This site poses a mixed chemical problem. The target is a PIN domain-containing protein from Archaea, and the binder is a 65-residue, three-helix minibinder. The site is mostly helical. Greasy residues (target F19, I31, I34, I74, F78, W84) lie among acids (E32, D35, D77), a lysine (K28) and polar groups (H27, N70). A binder has to cover the grease without leaving the charged and polar groups poorly matched.

No binding data exist for these designs: structures and outcomes alike are computed, not measured.

Target sequence: MIGISVNLFFDTSVLVYAFDSSDGVKHKACIELIDKVHSKGEKIAISSQILMELYNVITQYISNPVSADNAAAIVSDFVDADGWIKLEYSALIAKRASLTASRSKIKIWDALIAETMREYGIITIVTENVKDFKKVPGIKVINPFK

Starting binder, the first baseline: FTEEEKQEILLQAVLSVIRPPSLTVEQVKKEYEEMQELSKSFPDDELVAFHLEMQKKLYERKKKE

Structure prediction before any mutation:
């Protein structure tokens, strides 16, 4: 009927593997998926929340932490890159997220991701956190490593 | 190459996958050539080999744009 390009939203649990090569299989899989999407001329969605979570994880919680200067450069590259859609959330989206977290019994930060996606009409999340996002009505969940 | 230099080159290779529309063909060629030199120093490193192939793909695509 209508051909519609569907943007995938990458959460931090997947995106971190682009910057953490300690699991070579997941690192390669993450890089190949990004390349595959971009090679089709399609964009990947992330949000300001994801960028801040990524900064935090790659500077503190991966095996070979990235320096603060390099992490800031990485965030800047995502903001400036045409291949990435940068979603933002308003106070109204935060209000919806608080209700979703209560009703679906999920962490507030996962609810905020879901409601940010919904505001922009993006329904598919690429994540290792399948269990949590499955609880949110109307969200499709893909684990790219399975 | 030092370990620090290796890690910076690998990070740059990741960023080239993230931001290919903003790169010139000369920038992509230079990054591919740098990865080729790294591969000569680490011929059995599977991660380096993977990123060499990725940089080659990026270069070949950029030449066709």
């Amino acid at each position: 009927m209508i051909g519609i390009s569907v943007n995938l939203f990458f959460d931090t649990s997947v995106l971190v593997y682009a910057f953490d090569s300690s699991d070579g299989v997941k690192h390669k899989a993450c890089i190949e998926l990004i390349d595959k999407v971009h090679s089709k001329g399609e964009k990947i969605a992330i949000s300001s929340q994801i960028l801040m979570e990524l900064y935090n994880v790659i500077t503190q919680y991966i095996s070979n932490p990235v320096s603060a200067d390099n992490a800031a450069a990485i965030v800047s590259d995502f903001v400036d890159a045409d291949g990435w859609i940068k979603l933002e959330y308003s106070a109204l989206i935060a209000k919806r997220a608080s209700l979703t977290a209560s009703r679906s019994k999920i962490k507030i930060w996962d609810a905020l991701i879901a409601e940010t996606m919904r505001e922009y009409g993006i329904i598919t999340i690429v994540t290792e956190n399948v269990k949590d996002f499955k609880k949110v009505p109307g969200i499709k969940v893909i684990n790219p490593f399975k | 190459f030092t370990e620090e230099e290796k890690q910076e080159i690998l990070l740059q290779a990741v960023l080239s996958v993230i931001r290919p529309p903003s790169l010139t063909v000369e920038q992509v060629k230079k990054e591919y050539e740098e990865m080729q030199e790294l591969s000569k120093s680490f011929p059995d490193d599977e991660l380096v080999a993977f990123h060499l192939e990725m940089q080659k793909k990026l270069y070949e695509r950029k030449k066709k744009e």

In the starting model, helices 1 and 3 of the binder make the contacts. Helix 1 brings L11, V14, V17 and I18 to the greasy residues, with E8 hydrogen-bonded to target N70 and R19 paired with target D77. Helix 3 adds L47, F50, H51, M54 and R61.

## Trial 1: L11V

With L11V applied, binding to the target is presumably reduced. In the baseline, L11 on helix 1 packs against target F19 and N70. V11 holds no lasting contact, probably because valine is shorter. The E8 hydrogen bond to N70 also disappears, while binder E46 gains a salt bridge with target K28 and L47 packs on that lysine. The baseline stays.

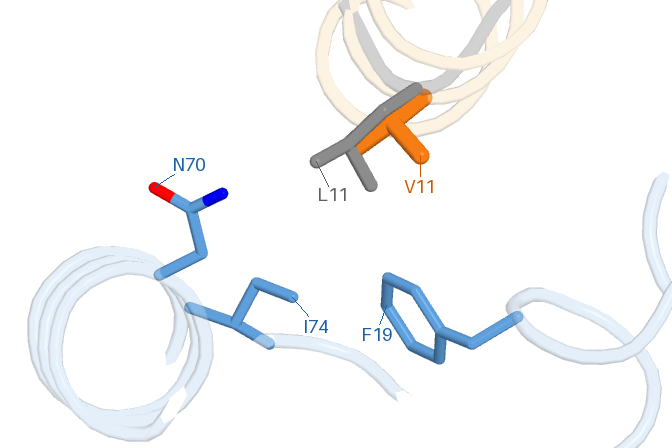
Close-up of L11V, old side chain gray and new one orange, with target F19, N70 and I74 in blue. Throughout, dashed lines are the polar contacts of just the one model drawn; a bond that most other predictions lack is treated as absent in the text.

## Trial 2: L11T/F50N/H51S

For the L11T/F50N/H51S variant, binding to the target probably deteriorates, by a large margin. The baseline has L11 on F19 and N70, F50 on helix 3 against K28, I31 and E32, and H51 hydrogen-bonded to H27. The model finds no trustworthy placement for the variant, so its new contacts can't be read. Two greasy side chains become polar, which probably suits F19 and I31 poorly, but the three changes can't be separated. The baseline stays.

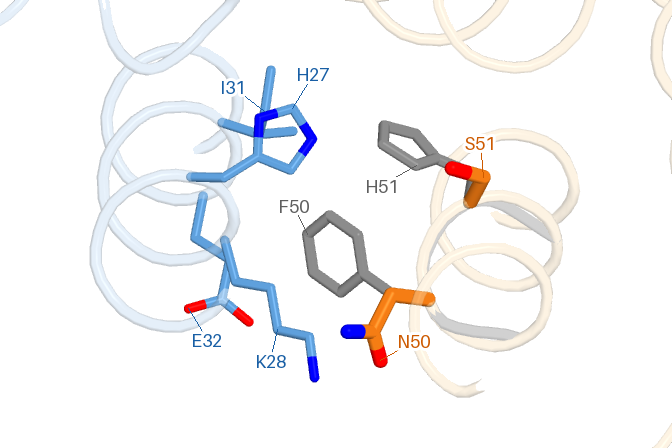
Close-up of F50N and H51S, laid onto the earlier design's pose, near target H27, K28, I31 and E32.

## Trial 3: H51Y

The predicted verdict on H51Y is reduced binding. H51 on helix 3 hydrogen-bonds to target H27; Y51 keeps that bond and also packs on H27 and I31. The losses are elsewhere: E8 lets go of N70, L47 of S21, and M54 of I31, while E46 gains a salt bridge with K28. The bulkier tyrosine may disturb its neighbors more than its own contacts repay. The baseline stays.

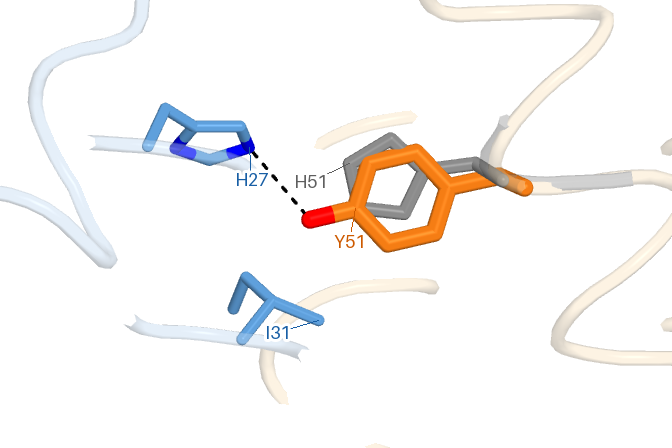
Close-up of H51Y beside target H27 and I31.

## Trial 4: V17L

With V17L in place, predicted binding falls. V17, on helix 1, packs against target I31, I34 and D35, and its backbone hydrogen-bonds to H38. L17 keeps the backbone bond but loses the side-chain packing, and E8 loses N70. Leucine is just as greasy, so its different size and shape probably fit this spot less well. The baseline stays.

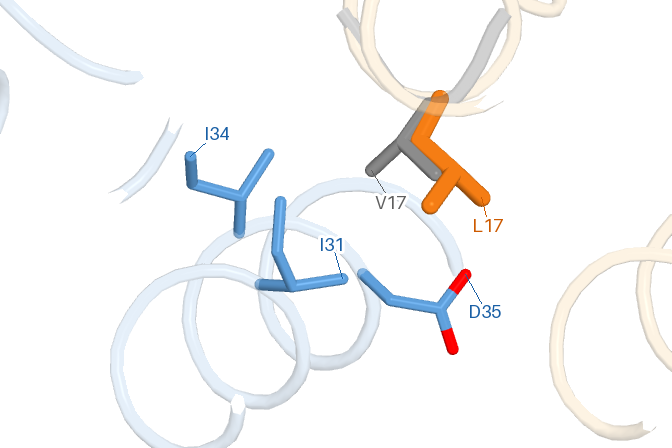
Close-up of V17L beside target I31, I34 and D35.

## Trial 5: L11S/E46F/H51W

Variant L11S/E46F/H51W: predicted affinity loss, and a large one. The changes remove L11, which packs on F19 and N70, replace an acid that sits only marginally near K28, and swap H51, the hydrogen-bond partner of H27, for a large aromatic. The predicted pose is too uncertain to show what replaces these contacts. Small, polar serine is probably a poor match for F19, but this trial alone can't apportion the loss. The baseline stays.

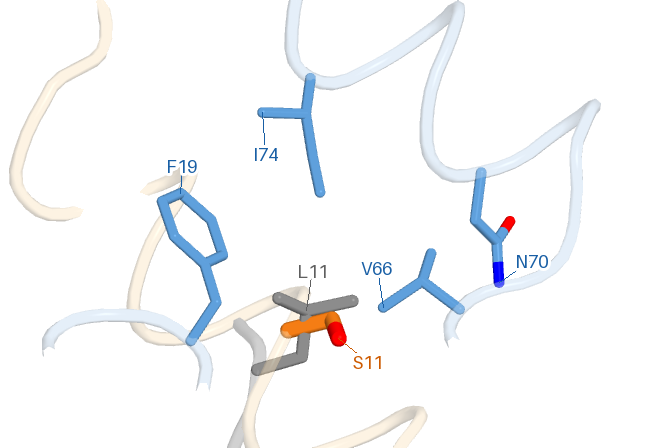
Close-up of the L11S change, with target F19, V66, N70 and I74.

## Trial 6: L11S

With L11S applied, binding is presumably reduced, again by a lot. This isolates one change from the previous trial. S11 makes no lasting contact where L11 packed on F19 and N70; the E8–N70 hydrogen bond and L47's packing on S21 go too. E46 gains a salt bridge with K28, which does not make up for them in the prediction. Serine is probably too small and polar to cover F19. The baseline stays.

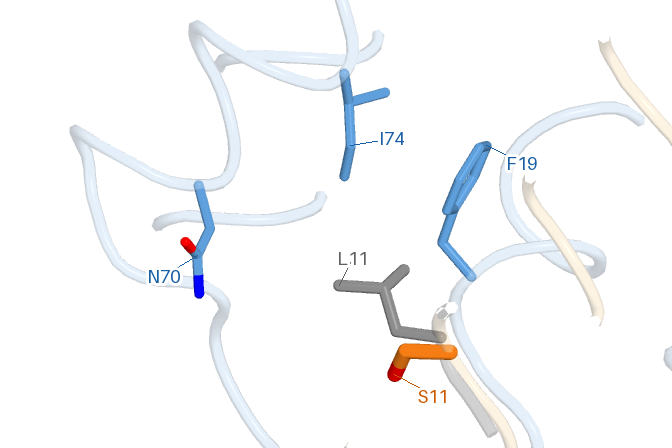
Close-up of L11S on its own, with target F19, N70 and I74.

## Trial 7: V14W/V17H/I18S

For the V14W/V17H/I18S variant, binding probably deteriorates, and severely. All three residues are on helix 1. In the baseline V14 packs on A18, F19 and I31; V17 on I31, I34 and D35; and I18 on F19, F78 and W84. No reliable pose emerges for the variant. Together the changes put a bulky ring, a polar ring and a small polar group where compact greasy side chains sat, a likely mismatch, though no single change can be blamed. The baseline stays.

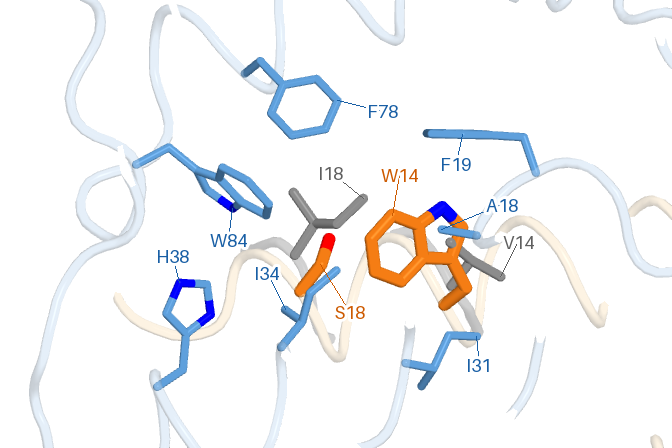
Close-up of V14W and I18S, with target A18, F19, I31, I34, H38, F78 and W84.

## Trial 8: L47I

The predicted verdict on L47I is improved binding. L47, on helix 3, packs only on target S21. I47 keeps S21 and adds G24 and H27, while M54 loses its contact with I31. Isoleucine is as greasy as leucine but branches closer to the backbone, a shape that probably suits this spot better. L47I is carried forward, making this the new baseline.

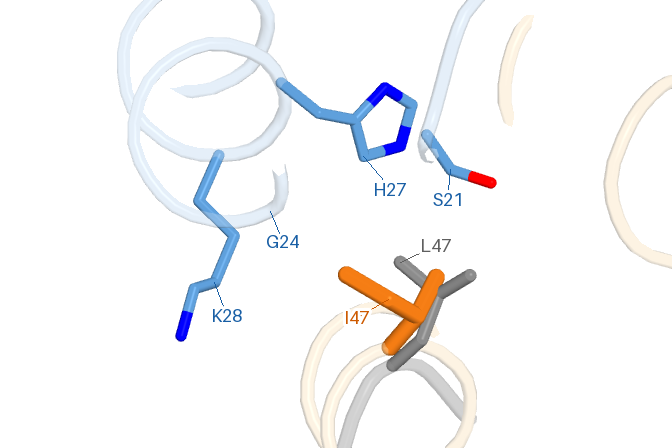
Close-up of L47I, with target S21, G24, H27 and K28.

## Trial 9: F50E

With F50E in place, predicted binding falls sharply. F50 on helix 3 packs against target K28, I31 and E32. The glutamate variant has no dependable pose. A charged side chain is probably a poor partner for I31 and may repel E32, even with K28 close by. The baseline stays, with F50 and I47.

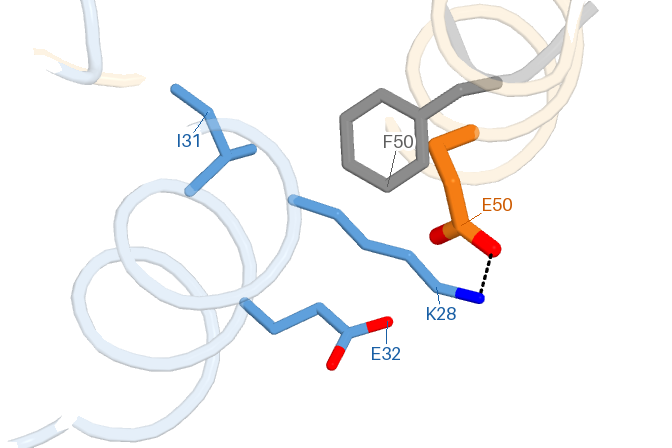
Close-up of F50E, with target K28, I31 and E32.

## Trial 10: V14A/S16T/P20A

Variant V14A/S16T/P20A: predicted affinity gain. All three changes are on helix 1. V14 packs on A18, F19 and I31, whereas A14 only grazes A18 and I31. Residue 16 holds no lasting target contact before or after, and P20's marginal touch on H38 vanishes. Nearby, L15 now packs on F19 and I74, and P21 on H38, while R19 loses its salt bridge with D77. The smaller A14 may make room for L15 to contribute, but the gain belongs to the set. All three changes join L47I in the new baseline.

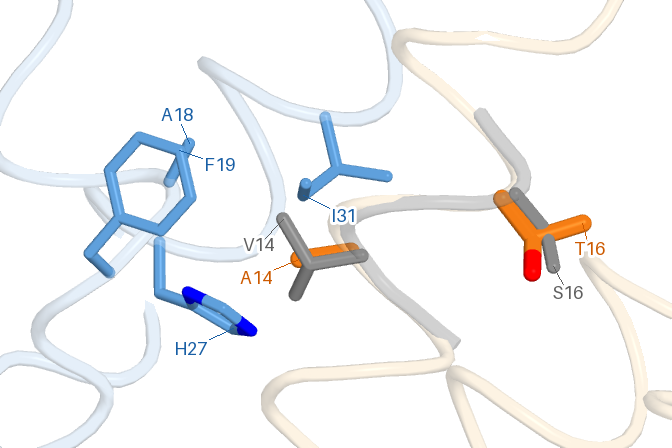
Close-up of V14A and S16T, with target A18, F19, H27 and I31.

## Trial 11: I9A/M35I/E65Q

With I9A/M35I/E65Q applied, binding is presumably reduced, by a large margin. In the baseline none of these residues, on helix 1, helix 2 and the terminal loop, holds a lasting target contact, and the variant's pose is unreliable. The contacts therefore don't explain the result. Trimming I9 or reshaping M35 may weaken the binder's own packing. The baseline stays.

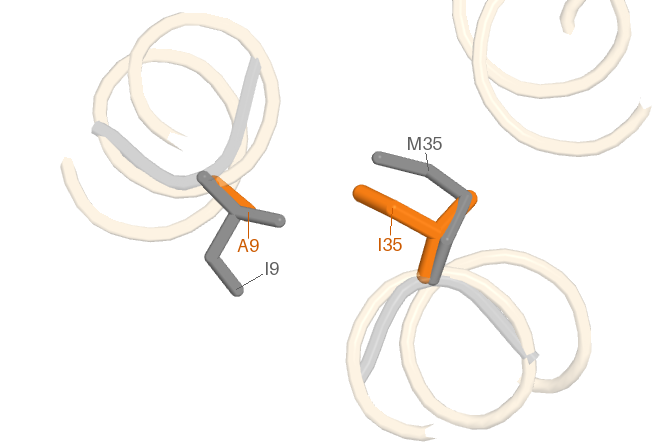
Close-up of I9A and M35I, laid onto the earlier design's pose, with no target residue near enough to draw.

## Trial 12: E8M/H51F/M54R

For the E8M/H51F/M54R variant, binding probably deteriorates, again heavily. In the current baseline E8 hydrogen-bonds to N70, H51 hydrogen-bonds to H27 and packs on I31, and M54 packs on I31, E32 and D35. The new pose can't be trusted. Phenylalanine cannot replace H51's side-chain hydrogen bond, which may contribute; R54's positive charge near two acids does not rescue the set. The shares remain unknown. The baseline stays.

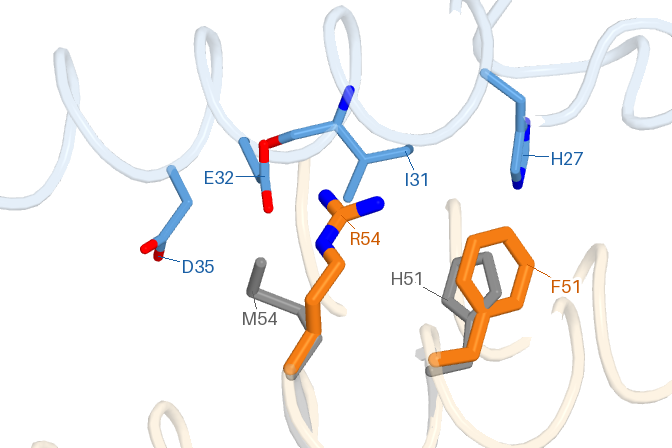
Close-up of H51F and M54R, laid onto the earlier design's pose, with target H27, I31, E32 and D35.

## Trial 13: E8Q/K64A/E65Q

The predicted verdict on E8Q/K64A/E65Q is strongly reduced binding. E8 hydrogen-bonds to N70, but Q8 only brushes S21. K64 and E65, near the binder's end, have no lasting target contact before or after. The whole binder is placed differently, so a residue-by-residue comparison says little, and the contacts don't show which change matters. The baseline stays.

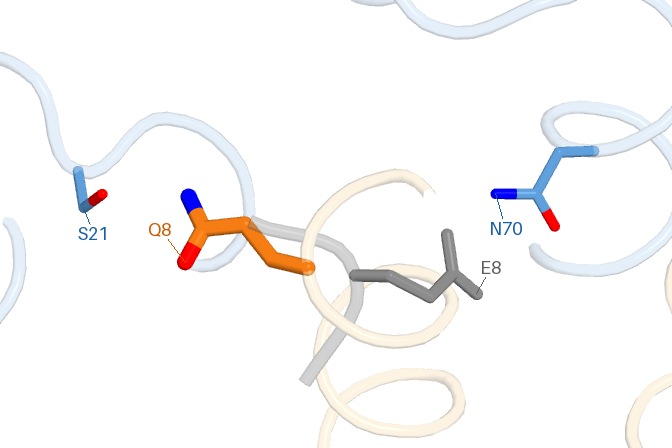
Close-up of E8Q, with target S21 and N70.

## Trial 14: V28L

With V28L in place, predicted binding stays about level. V28 is on helix 2, and neither it nor L28 holds a lasting contact with the target. The one loss is V17's packing on D35. A swap between two greasy residues away from the interface probably changes little. The baseline stays.

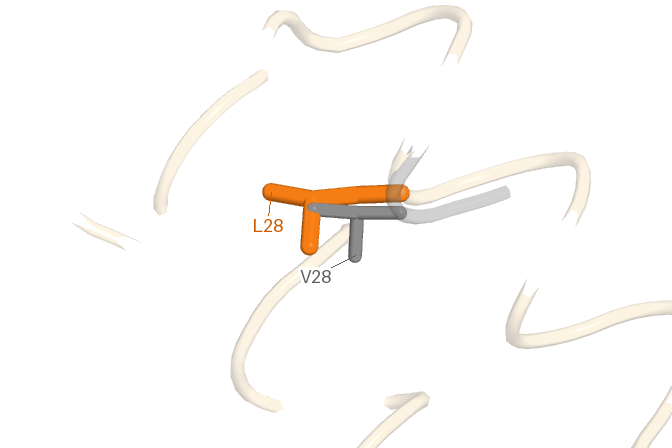
Close-up of V28L, with no target residue near enough to draw.

## Trial 15: E8A/R19H/M54I

Variant E8A/R19H/M54I: predicted affinity roughly at parity. A8 loses the hydrogen bond to N70. H19 keeps R19's packing on D77 and adds F78. I54 only skims I31, E32 and D35, where M54 packed firmly. Elsewhere Q7 gains N64, L11 loses N70, and K57 loses its salt bridge with D35. Gains and losses may offset one another, so none of the three is shown to be neutral alone. The baseline stays.

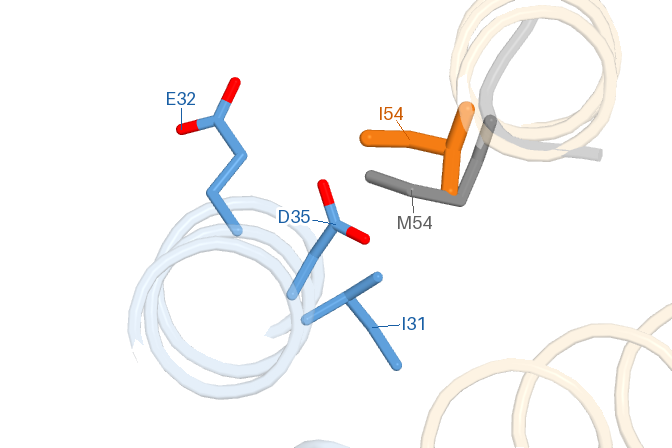
Close-up of M54I, with target I31, E32 and D35.

## Trial 16: Q7F/L15M/I47V

With Q7F/L15M/I47V applied, binding is presumably reduced, by a large margin. Q7 lies at the edge of contact with S21 and N64, L15 packs on F19 and I74, and I47 packs on G24, H27 and K28. The variant yields no settled pose. Valine is smaller than isoleucine and may cover less at position 47, but the loss can't be assigned. The baseline stays.

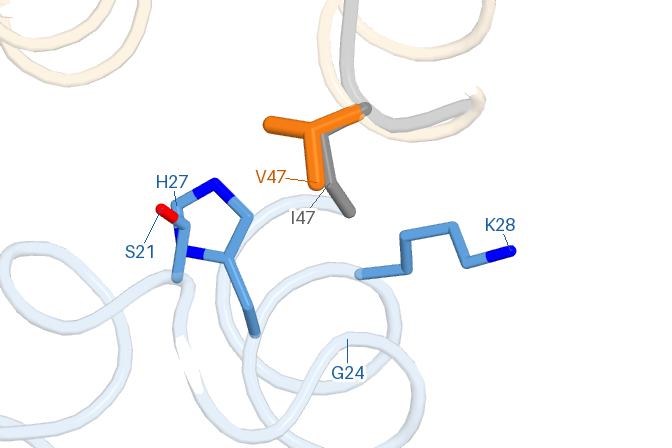
Close-up of I47V, laid onto the earlier design's pose, with target S21, G24, H27 and K28.

## Trial 17: I9A

For the I9A variant, binding probably deteriorates, and greatly. I9 on helix 1 holds no lasting target contact, nor does A9, yet the predicted pose shifts. The lost bulk probably weakens packing inside the binder, though the contacts cannot confirm it. This change alone is enough for a large predicted loss, so trial 11 says little about M35I or E65Q. The baseline stays.

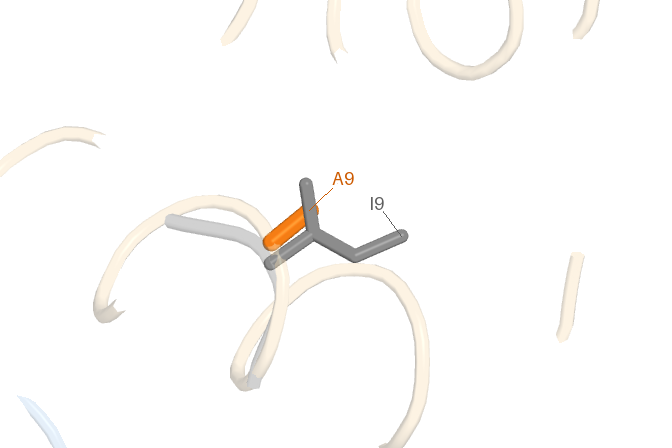
Close-up of I9A, the old binder laid onto the new pose, with no target residue near enough to draw.

## The final design

The best design is the one from trial 10, carrying V14A, S16T, P20A and L47I. It is predicted to bind far better than the start.

Final binder: FTEEEKQEILLQAALTVIRAPSLTVEQVKKEYEEMQELSKSFPDDEIVAFHLEMQKKLYERKKKE

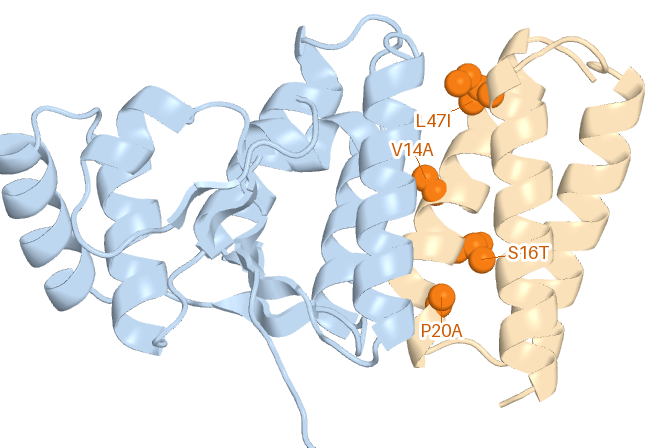
The whole final complex, target pale blue and binder pale orange, with the side chains that differ from the start as orange spheres.

## What this target wants from a binder

The predictions favor a greasy stripe on helix 1. Leucine at 11 covers target F19; valine and serine each do worse there alone. Valine at 17 suits I31 and I34 better than leucine does. I18 packs on F19, F78 and W84, and its loss is tested only within a group. A small residue at 14 looks compatible with L15 reaching F19 and I74, though that gain came with two other changes.

On helix 3, the predictions favor isoleucine at 47 over leucine, beside G24 and H27, and an aromatic at 50 over glutamate, against K28 and I31. Histidine at 51 keeps a hydrogen bond to H27, and tyrosine does worse despite keeping it too. K57 and R61 offer positive charge to D35, but neither was changed, so their worth is untested.

Some polar contacts look less decisive. The E8–N70 hydrogen bond is absent from one variant that holds level, although other groups changing E8 fall far. An added E46–K28 salt bridge accompanies several weaker designs, so it does not make up for lost packing.

What to avoid is polar or undersized side chains facing F19 from position 11, negative charge in place of F50, and trimming I9. That last residue holds no lasting contact with the target, a reminder that the binder's own framework probably matters as well as its contact surface.